# Designing a Minibinder for a Pre-crRNA Processing Endonuclease

The surface covered here combines a helix, a flexible loop and a sheet edge on a pre-crRNA processing endonuclease from the Terrabacteria group. Enzymes of this kind cut CRISPR precursor RNA into shorter guides. The binder is a 67-residue bundle of three helices.

Target sequence: MASKLFAYSLKGRRALFTDPVSRMGGEKMSYLFPTYQALKGITESIYWKPTFIWQIRRVRVMAQIQTESVGVRPIKFNSASANELSYYTYLRDVHYQVEVQFDWNYNRTNLEQDRDFRKHEAMFERSLAKGGRRDIFLGTRECQGYVAPCVFGEGEGAYDNVEQLGYGIQFHSFIYPDENREVVEKKGVSYADLKVNLWQPVLKNGILTFPDPEECPHQRVLYQDPIRSFTPGENFSFLEDIL

Starting binder sequence: FNMIAWIARNAKYFPKKPRRMLEELLRVEEEIERNGLADDPEAQEKINEMLVDLVEEMGKELIRARR

This is the structural model for those sequences.
Amino acid sequence: MASKLFAYSLKGRRALFTDPVSRMGGEKMSYLFPTYQALKGITESIYWKPTFIWQIRRVRVMAQIQTESVGVRPIKFNSASANELSYYTYLRDVHYQVEVQFDWNYNRTNLEQDRDFRKHEAMFERSLAKGGRRDIFLGTRECQGYVAPCVFGEGEGAYDNVEQLGYGIQFHSFIYPDENREVVEKKGVSYADLKVNLWQPVLKNGILTFPDPEECPHQRVLYQDPIRSFTPGENFSFLEDIL
Amino acid sequence: FNMIAWIARNAKYFPKKPRRMLEELLRVEEEIERNGLADDPEAQEKINEMLVDLVEEMGKELIRARR
Repeated sequence: MASKLFAYSLKGRRALFTDPVSRMGGEKMSYLFPTYQALKGITESIYWKPTFIWQIRRVRVMAQIQTESVGVRPIKFNSASANELSYYTYLRDVHYQVEVQFDWNYNRTNLEQDRDFRKHEAMFERSLAKGGRRDIFLGTRECQGYVAPCVFGEGEGAYDNVEQLGYGIQFHSFIYPDENREVVEKKGVSYADLKVNLWQPVLKNGILTFPDPEECPHQRVLYQDPIRSFTPGENFSFLEDIL
Repeated sequence: FNMIAWIARNAKYFPKKPRRMLEELLRVEEEIERNGLADDPEAQEKINEMLVDLVEEMGKELIRARR
């Protein structure tokens, strides 16, 4: 049904994993670990085709969680004094192991001939060995990341002996209409909901286990949109690209 | 992550409806703390629901800003 499991290491000097609420504010504060949405985007930057959807299974926090607050000059200086700065709170010196697998995007009916597990598994492995097909960013473009192959669970992690840490409710992911399995037909056009998902993470011995987006305990429908046909070479925009 | 401090510094950037929702969240959190209910499961569930409502409204605002 799905590909084999893959694992990769993810490192960077800084990370800024945020949510939709923080997009409206002048100051950004990172979550203490990556979101499902951020890891999906990072995994896509390693290798992805519209033929399939990445599924983020687990992340293991290898480095002790450290934060760093940095003053950033606002793009708009409307009412700010000459000495005021907006403060971003970054994670510092991050290191994760990420466990992923993919399955077909069945909304891409015109890509059925590209549904070859061995092809995409080999392409992912080759792209990962080269550090990804595209630049890797940890939540924002100023936070460059680095990926390499690894064995999930290998090596010592900073939280291996911490049995359980619970956290408050946090952003998990969006479900985009083009990837939503719940499809409604209206007058020959396929529609699906755009959803936002939230959950309460639990870190067990350094490992977060993500629910699937469809199984998140808190889901809200934002809109219902037509599913767009995909043709190779067409431009495509997402919510996180617009703002 | 100190949500209350972030809220105080950033609420002025929010559109009217999310800002009111955020301000109401602050009032409810203050009442919960004043009554010694910070660890009460029902109080936590109320705060969680208000946060989910806020994220939903902010998501809708992002869509409205799309061209």

All structures and outcomes here are computed by a prediction model; no experiment has tested them.

The binder uses helices 1 and 3. On helix 1, Trp6, Arg9, Asn10 and Tyr13 meet the target loop from Gly25 to Glu27. On helix 3, Glu49, Asp53 and Glu56 form salt bridges with target Arg220, while Val55, Met58, Leu62 and Ile63 cover nonpolar target residues, among them Val21, Met24 and Leu198. Each variant below is compared with the current lead, the best design so far.

## R9K and N10E

These mutations sit side by side on helix 1, facing the target loop. Together they are predicted to be harmless, with no clear gain, and the lead stays. Arg9 loses its salt bridge with target Glu27, since Lys9 finds no steady partner. Glu10 keeps Asn10's side-chain hydrogen bonds to the backbone of target Gly26 and Glu27, but places a negative charge near that of Glu27. The surviving hydrogen bonds may offset the losses.

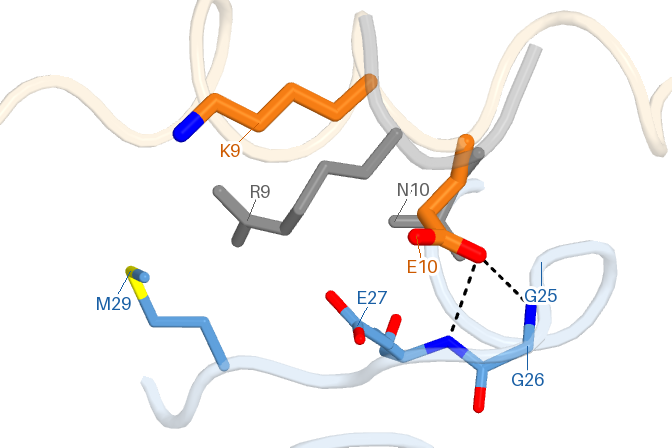
Close-up of R9K and N10E near target Gly25, Gly26, Glu27 and Met29, with old side chains gray, new ones orange and target residues blue. Each close-up shows one of several predicted models, with close polar atoms joined by dashes; the text goes by what most predictions agree on, which may be fewer bonds.

## L51I

Position 51 lies on helix 3, beside target Ile169. The variant comes out level with the current lead, which is kept. Leucine and isoleucine both pack against Ile169. They are equally nonpolar and alike in size, which probably explains the tie.

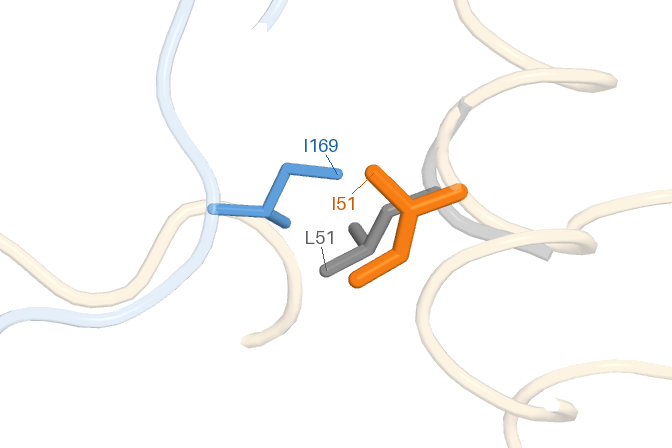
Close-up of L51I beside target Ile169.

## E49D and K60E

Both mutations are on helix 3: one shortens an acid, the other turns a positive charge negative. The modelled interaction gets much weaker, and the lead stays. In the lead, Glu49 pairs with target Arg220 and Lys60 lies against target Leu222. The variant has no reliably predicted pose, so its new contacts cannot be read. The shorter acid, the reversed charge or both may be at fault.

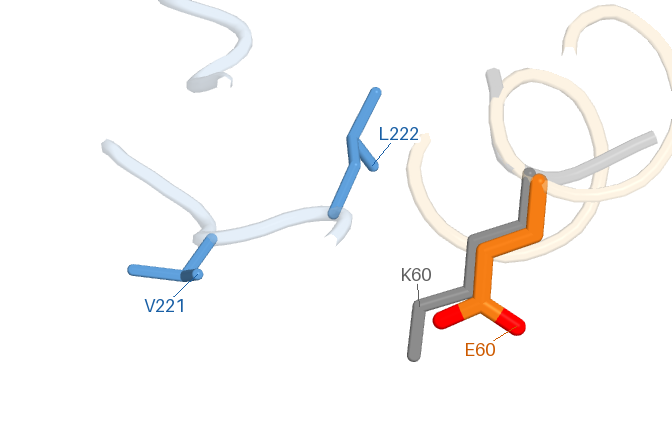
Close-up of K60E near target Val221 and Leu222.

## W6Q and E61D

W6Q replaces a large aromatic on helix 1 with a polar side chain; E61D shortens an acid on helix 3. The pair is predicted to make no real difference, and the lead is unchanged. Trp6 packs on target Val21, Ser22, Gly25 and Glu27 and hydrogen-bonds to the backbone of Glu27. Gln6 gives up much of that packing but hydrogen-bonds to the backbone of both Glu27 and Met29, a plausible compensation. Residue 61 has little contact either way.

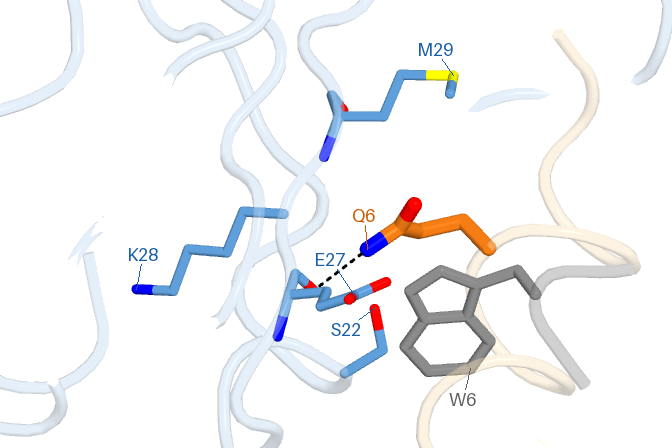
Close-up of W6Q near target Ser22, Glu27, Lys28 and Met29, with the old binder laid onto the new pose.

## Y13S and L54K

Y13S trims an aromatic on helix 1, and L54K puts a charge on helix 3. This variant is computed to be strongly unfavorable and is not carried forward. Tyr13 covers target Gly25 and Gly26, while Leu54 only grazes target Val21. The prediction settles on no dependable pose, so the cause stays open; losing the aromatic surface and placing a charge near a nonpolar residue are both plausible contributors.

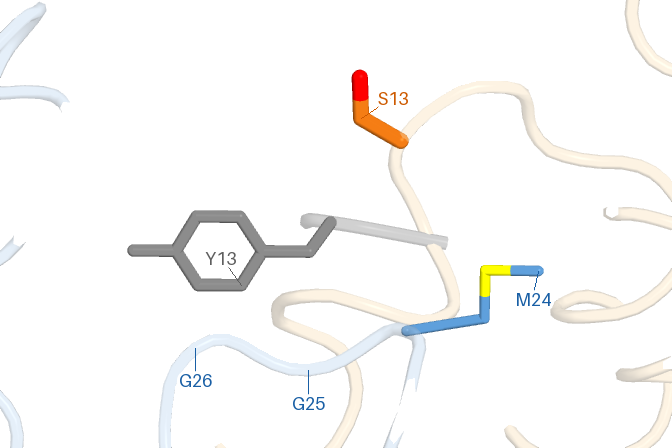
Close-up of Y13S near target Met24, Gly25 and Gly26, with the variant laid onto the earlier design's pose.

## N10H and R66F

Here a polar residue on helix 1 becomes histidine, and an arginine near the end of helix 3 becomes phenylalanine. The variant falls behind in the prediction, so the lead stays. His10 still packs on target Glu27 but loses all of Asn10's hydrogen bonds. Phe66 keeps the packing on target Ile242 and adds Phe238. The lost hydrogen bonds may outweigh that gain, though the two mutations are not separated.

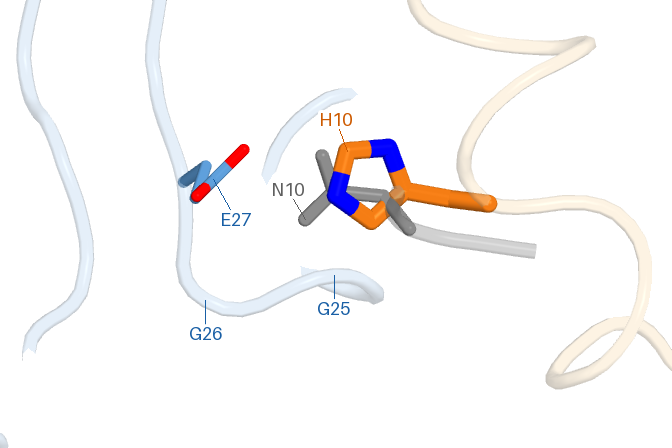
Close-up of N10H near target Gly25, Gly26 and Glu27.

## F1M

This mutation swaps an aromatic for a slimmer, flexible nonpolar side chain at the binder's first residue. It comes out ahead in the prediction and becomes the current lead. Phe1 packs on target Met29; Met1 packs on Met29 and Glu27. As the only change, it earns the credit, perhaps because methionine's flexible chain adapts to both neighbors.

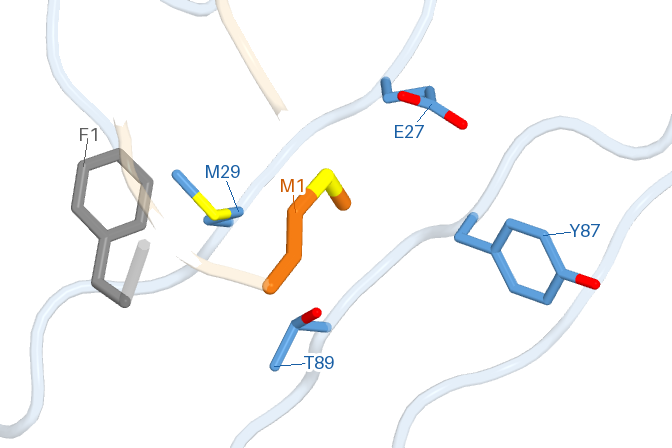
Close-up of F1M near target Glu27, Met29, Tyr87 and Thr89, with the old binder laid onto the new pose.

## N10A and V55F

One mutation strips the polar group from position 10; the other enlarges a nonpolar side chain on helix 3. Together they are predicted to be harmful, and the F1M design remains the lead. Ala10 keeps only its packing on target Gly25, with no hydrogen bonds. Phe55 reaches more target residues than Val55, adding Asp19, Val21 and Phe171, yet Trp6 loses Ser22 and Gly25. Extra packing evidently does not make up for the losses, whichever mutation matters more.

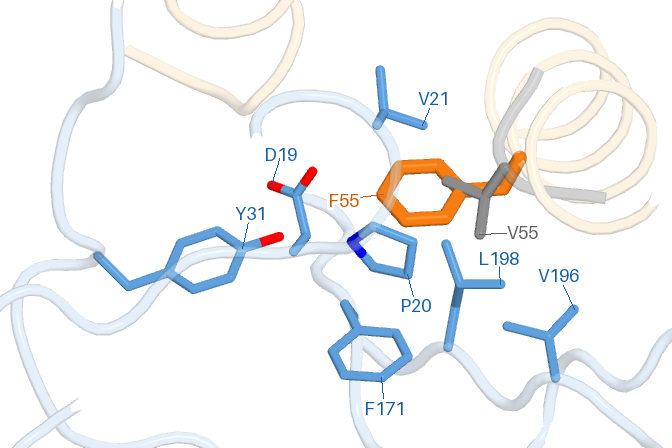
Close-up of V55F near target Asp19, Pro20, Val21, Tyr31, Phe171, Val196 and Leu198.

## K12R and G59L

K12R keeps a positive charge on helix 1, and G59L gives a bare glycine on helix 3 a nonpolar side chain. The modelled interaction gets stronger, and both mutations enter the current lead. Arg12 forms a salt bridge with target Glu84, which Lys12 scarcely reaches. Leu59 packs on target Pro20, Val21, Val196 and Leu222, where glycine has little to offer. Added charge pairing and nonpolar cover both fit the gain, but their shares are unknown.

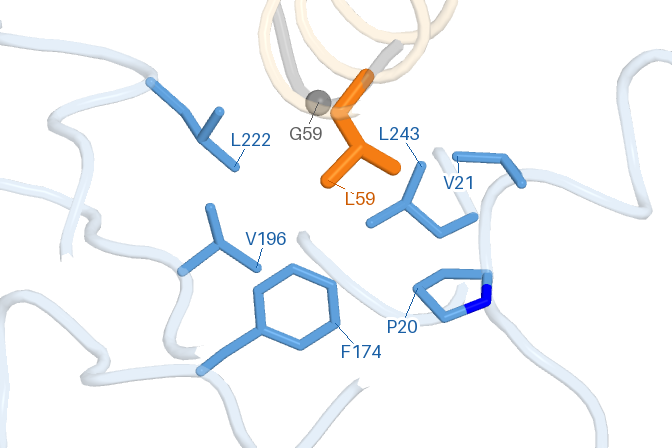
Close-up of G59L near target Pro20, Val21, Phe174, Val196, Leu222 and Leu243.

## R27A

Arg27 is on helix 2, which faces away from the target. Replacing it with alanine is predicted to be neutral, and the lead stays. Neither side chain has a steady target contact, so little change would be expected.

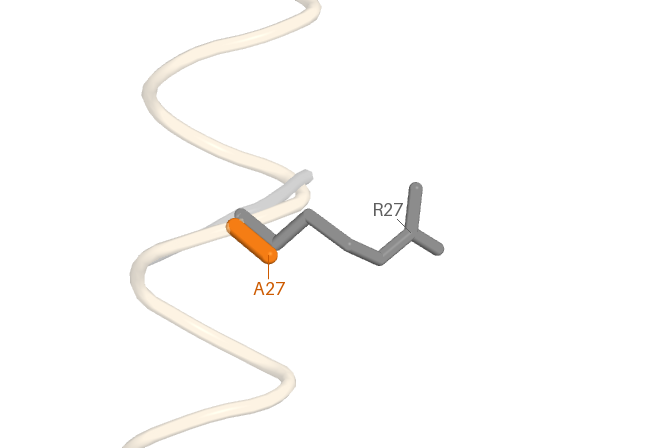
Close-up of R27A, with no target residue close enough to be drawn.

## I63M

This mutation exchanges one nonpolar side chain for another on helix 3. It is computed to be neither better nor worse in any clear way, and the lead is kept. Ile63 packs on target Leu222, Tyr223 and Ile242; Met63 keeps the first two and trades Ile242 for Leu194. The similar nonpolar character probably accounts for the tie.

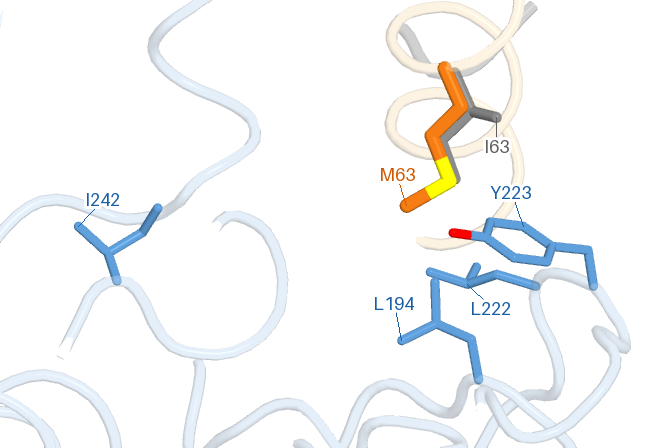
Close-up of I63M near target Leu194, Leu222, Tyr223 and Ile242.

## D53P and A65R

D53P removes an acid from the middle of helix 3, and A65R adds a positive charge near its end. The variant is computed to be unfavorable and is dropped. Asp53's salt bridge with target Arg220 disappears, and Arg65 only skims target Met24. Proline's side chain offers neither charge nor hydrogen bond to Arg220, a likely part of the loss, though A65R may contribute.

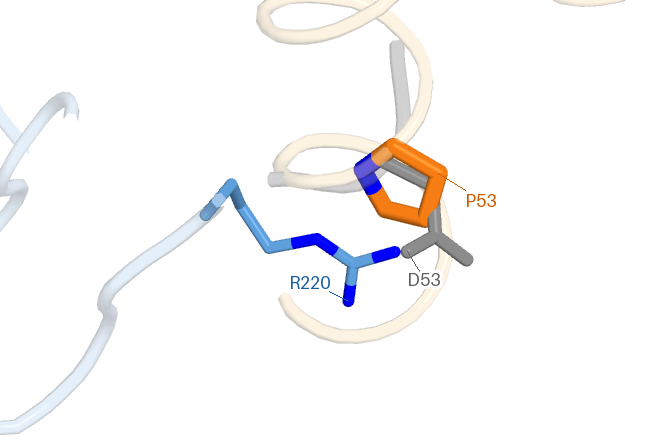
Close-up of D53P near target Arg220.

## P15Y and K60M

P15Y places an aromatic in the loop after helix 1; K60M removes a charge from helix 3. The pair comes out behind in the prediction, leaving the lead in place. Yet Tyr15 still packs on target Met24, and Met60 still packs on target Leu222. Tyr13 even gains Met24, while Arg67 loses target Tyr223. These contacts do not explain the result.

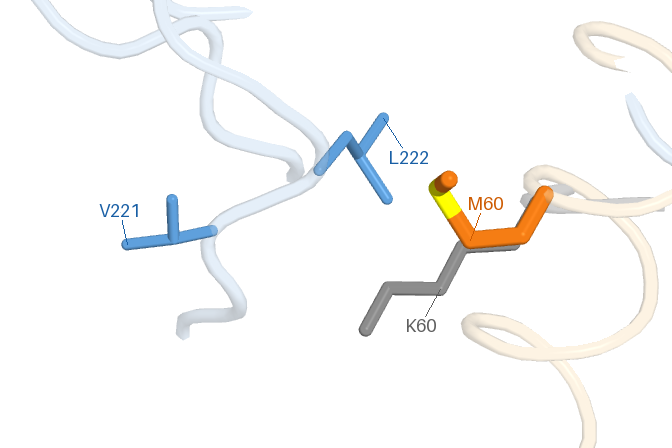
Close-up of K60M near target Val221 and Leu222.

## V52I and A65D

V52I slightly enlarges a nonpolar side chain on helix 3, and A65D adds an acid further along. No clear change is predicted, and the lead stays. Ile52 keeps Val52's packing on target His218 and Arg220 and adds Ile169, while residue 65 has no steady contact before or after. The small increase in size seems to bring little.

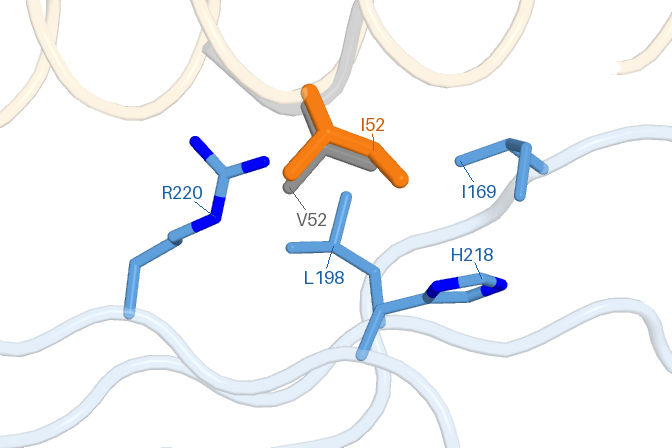
Close-up of V52I near target Ile169, Leu198, His218 and Arg220.

## D53N and R66M

Both mutations remove a charge from helix 3. Together they are predicted to be harmless, but no improvement, so the lead is unchanged. Asn53 replaces the salt bridge to target Arg220 with a hydrogen bond, and Met66 keeps Arg66's packing on target Ile242. A polar link to Arg220 may be enough at position 53.

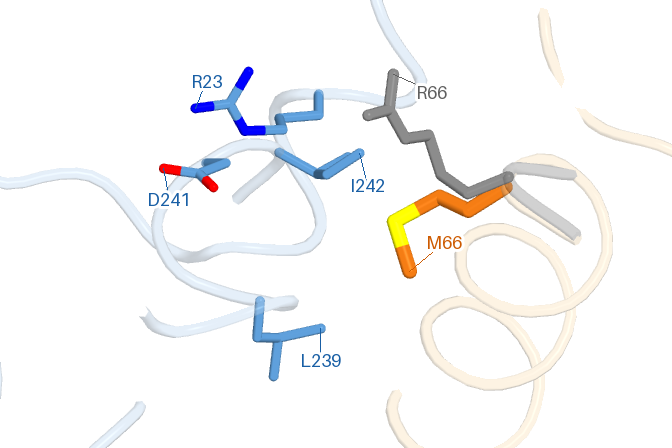
Close-up of R66M near target Arg23, Leu239, Asp241 and Ile242.

## M3L and M58I

Two methionines, one on helix 1 and one on helix 3, become branched nonpolar residues. The variant moves ahead in the prediction, and both mutations join the current lead. Residue 3 shifts its packing from target Gln170 to Asp19, Ile58 keeps target Val21 and Met24, and Met1 gains Tyr31. However, Trp6 and Asn10 lose contacts with target Gly25, and Asn10 its hydrogen bond to the Gly26 backbone. The contacts give no clear reason for the gain, nor do they divide the credit.

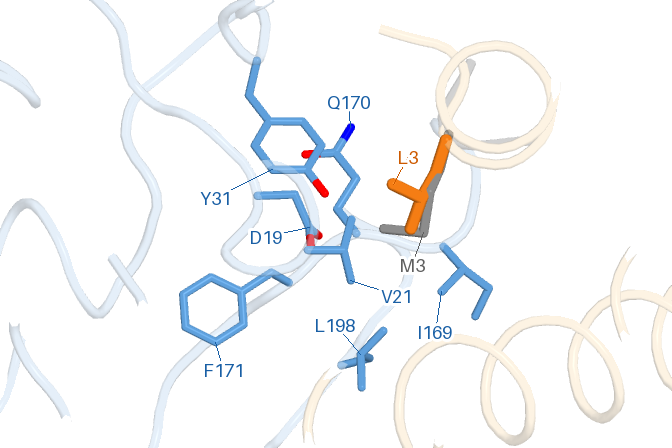
Close-up of M3L near target Asp19, Val21, Tyr31, Ile169, Gln170, Phe171 and Leu198.

## P15N

This mutation makes the loop after helix 1 more polar. It comes out even with the lead, which stays. Pro15 packs on target Met24, and Asn15 has no steady contact, while Ile63 gains target Tyr223. That single loop contact appears to carry little weight.

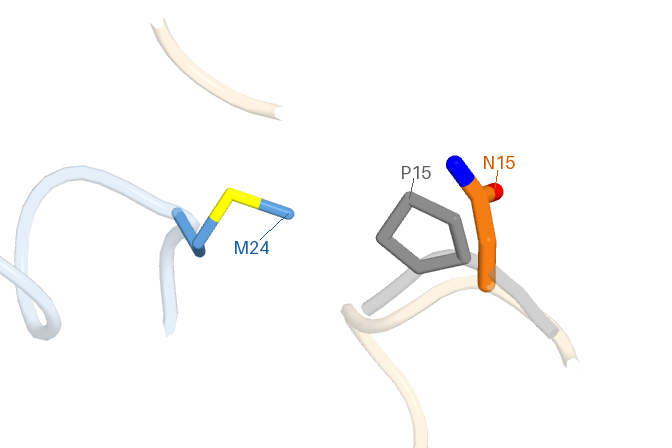
Close-up of P15N near target Met24.

## E24A and E49Q

E24A trims helix 2, and E49Q neutralizes an acid on helix 3. The pair is predicted to leave the interaction about as strong as before, so the lead is kept. Residue 24 has no steady target contact in either form. Gln49 replaces the salt bridge to target Arg220 with hydrogen bonds to Arg220 and His218, a polar substitution that may balance the lost charge.

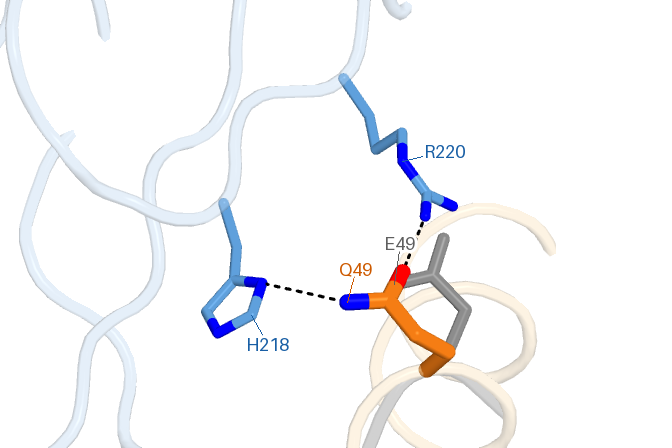
Close-up of E49Q near target His218 and Arg220.

## The final design

The best design carries F1M, M3L, K12R, M58I and G59L, and its predicted interaction is far stronger than the starting design's. Its modelled interface is confident, although the Arg12 salt bridge with target Glu84 is not among its final contacts.

Final binder sequence: MNLIAWIARNARYFPKKPRRMLEELLRVEEEIERNGLADDPEAQEKINEMLVDLVEEILKELIRARR

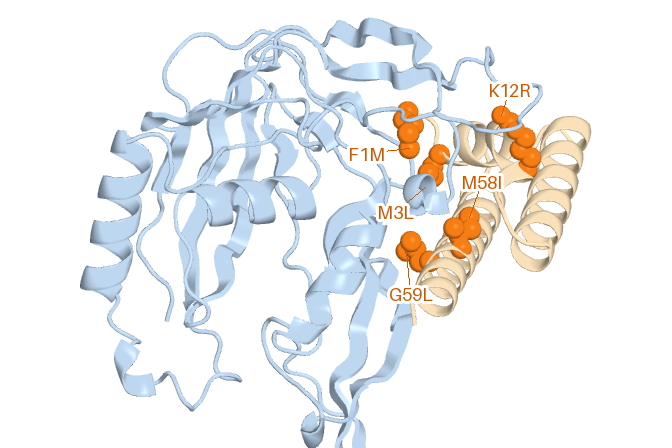
The whole final complex, with the target pale blue, the binder pale orange and the side chains that differ from the start shown as orange spheres.

## What this target wants from a binder

The predictions favor three groups of binder positions. Facing the target's Gly25 to Met29 loop, helix 1 does well with a side chain at position 10 that hydrogen-bonds to the loop backbone. Asparagine does this, and glutamate is tolerated; histidine and alanine lose those bonds in weaker variants, though each came with a second mutation. Position 6 accepts tryptophan or glutamine, and position 1 favors methionine over phenylalanine.

Against the nonpolar surface around target Val21, Met24 and Leu222, helix 3 needs nonpolar side chains at positions 55, 58, 59, 62 and 63. Leucine at 59 and isoleucine at 58 belong to improved pairs, and position 63 accepts isoleucine or methionine. Bigger is not reliably better: phenylalanine at 55 appears in a weaker pair.

Around target Arg220, positions 49, 53 and 56 suit acids. Neutral polar side chains at 49 and 53 seem tolerable, but proline at 53 is best avoided. Caution is also due with E49D and K60E together, and with Y13S and L54K together, since both pairs cost the model its confident pose. Helix 2, away from the target, offers little to gain: changes at positions 24 and 27 make no clear difference.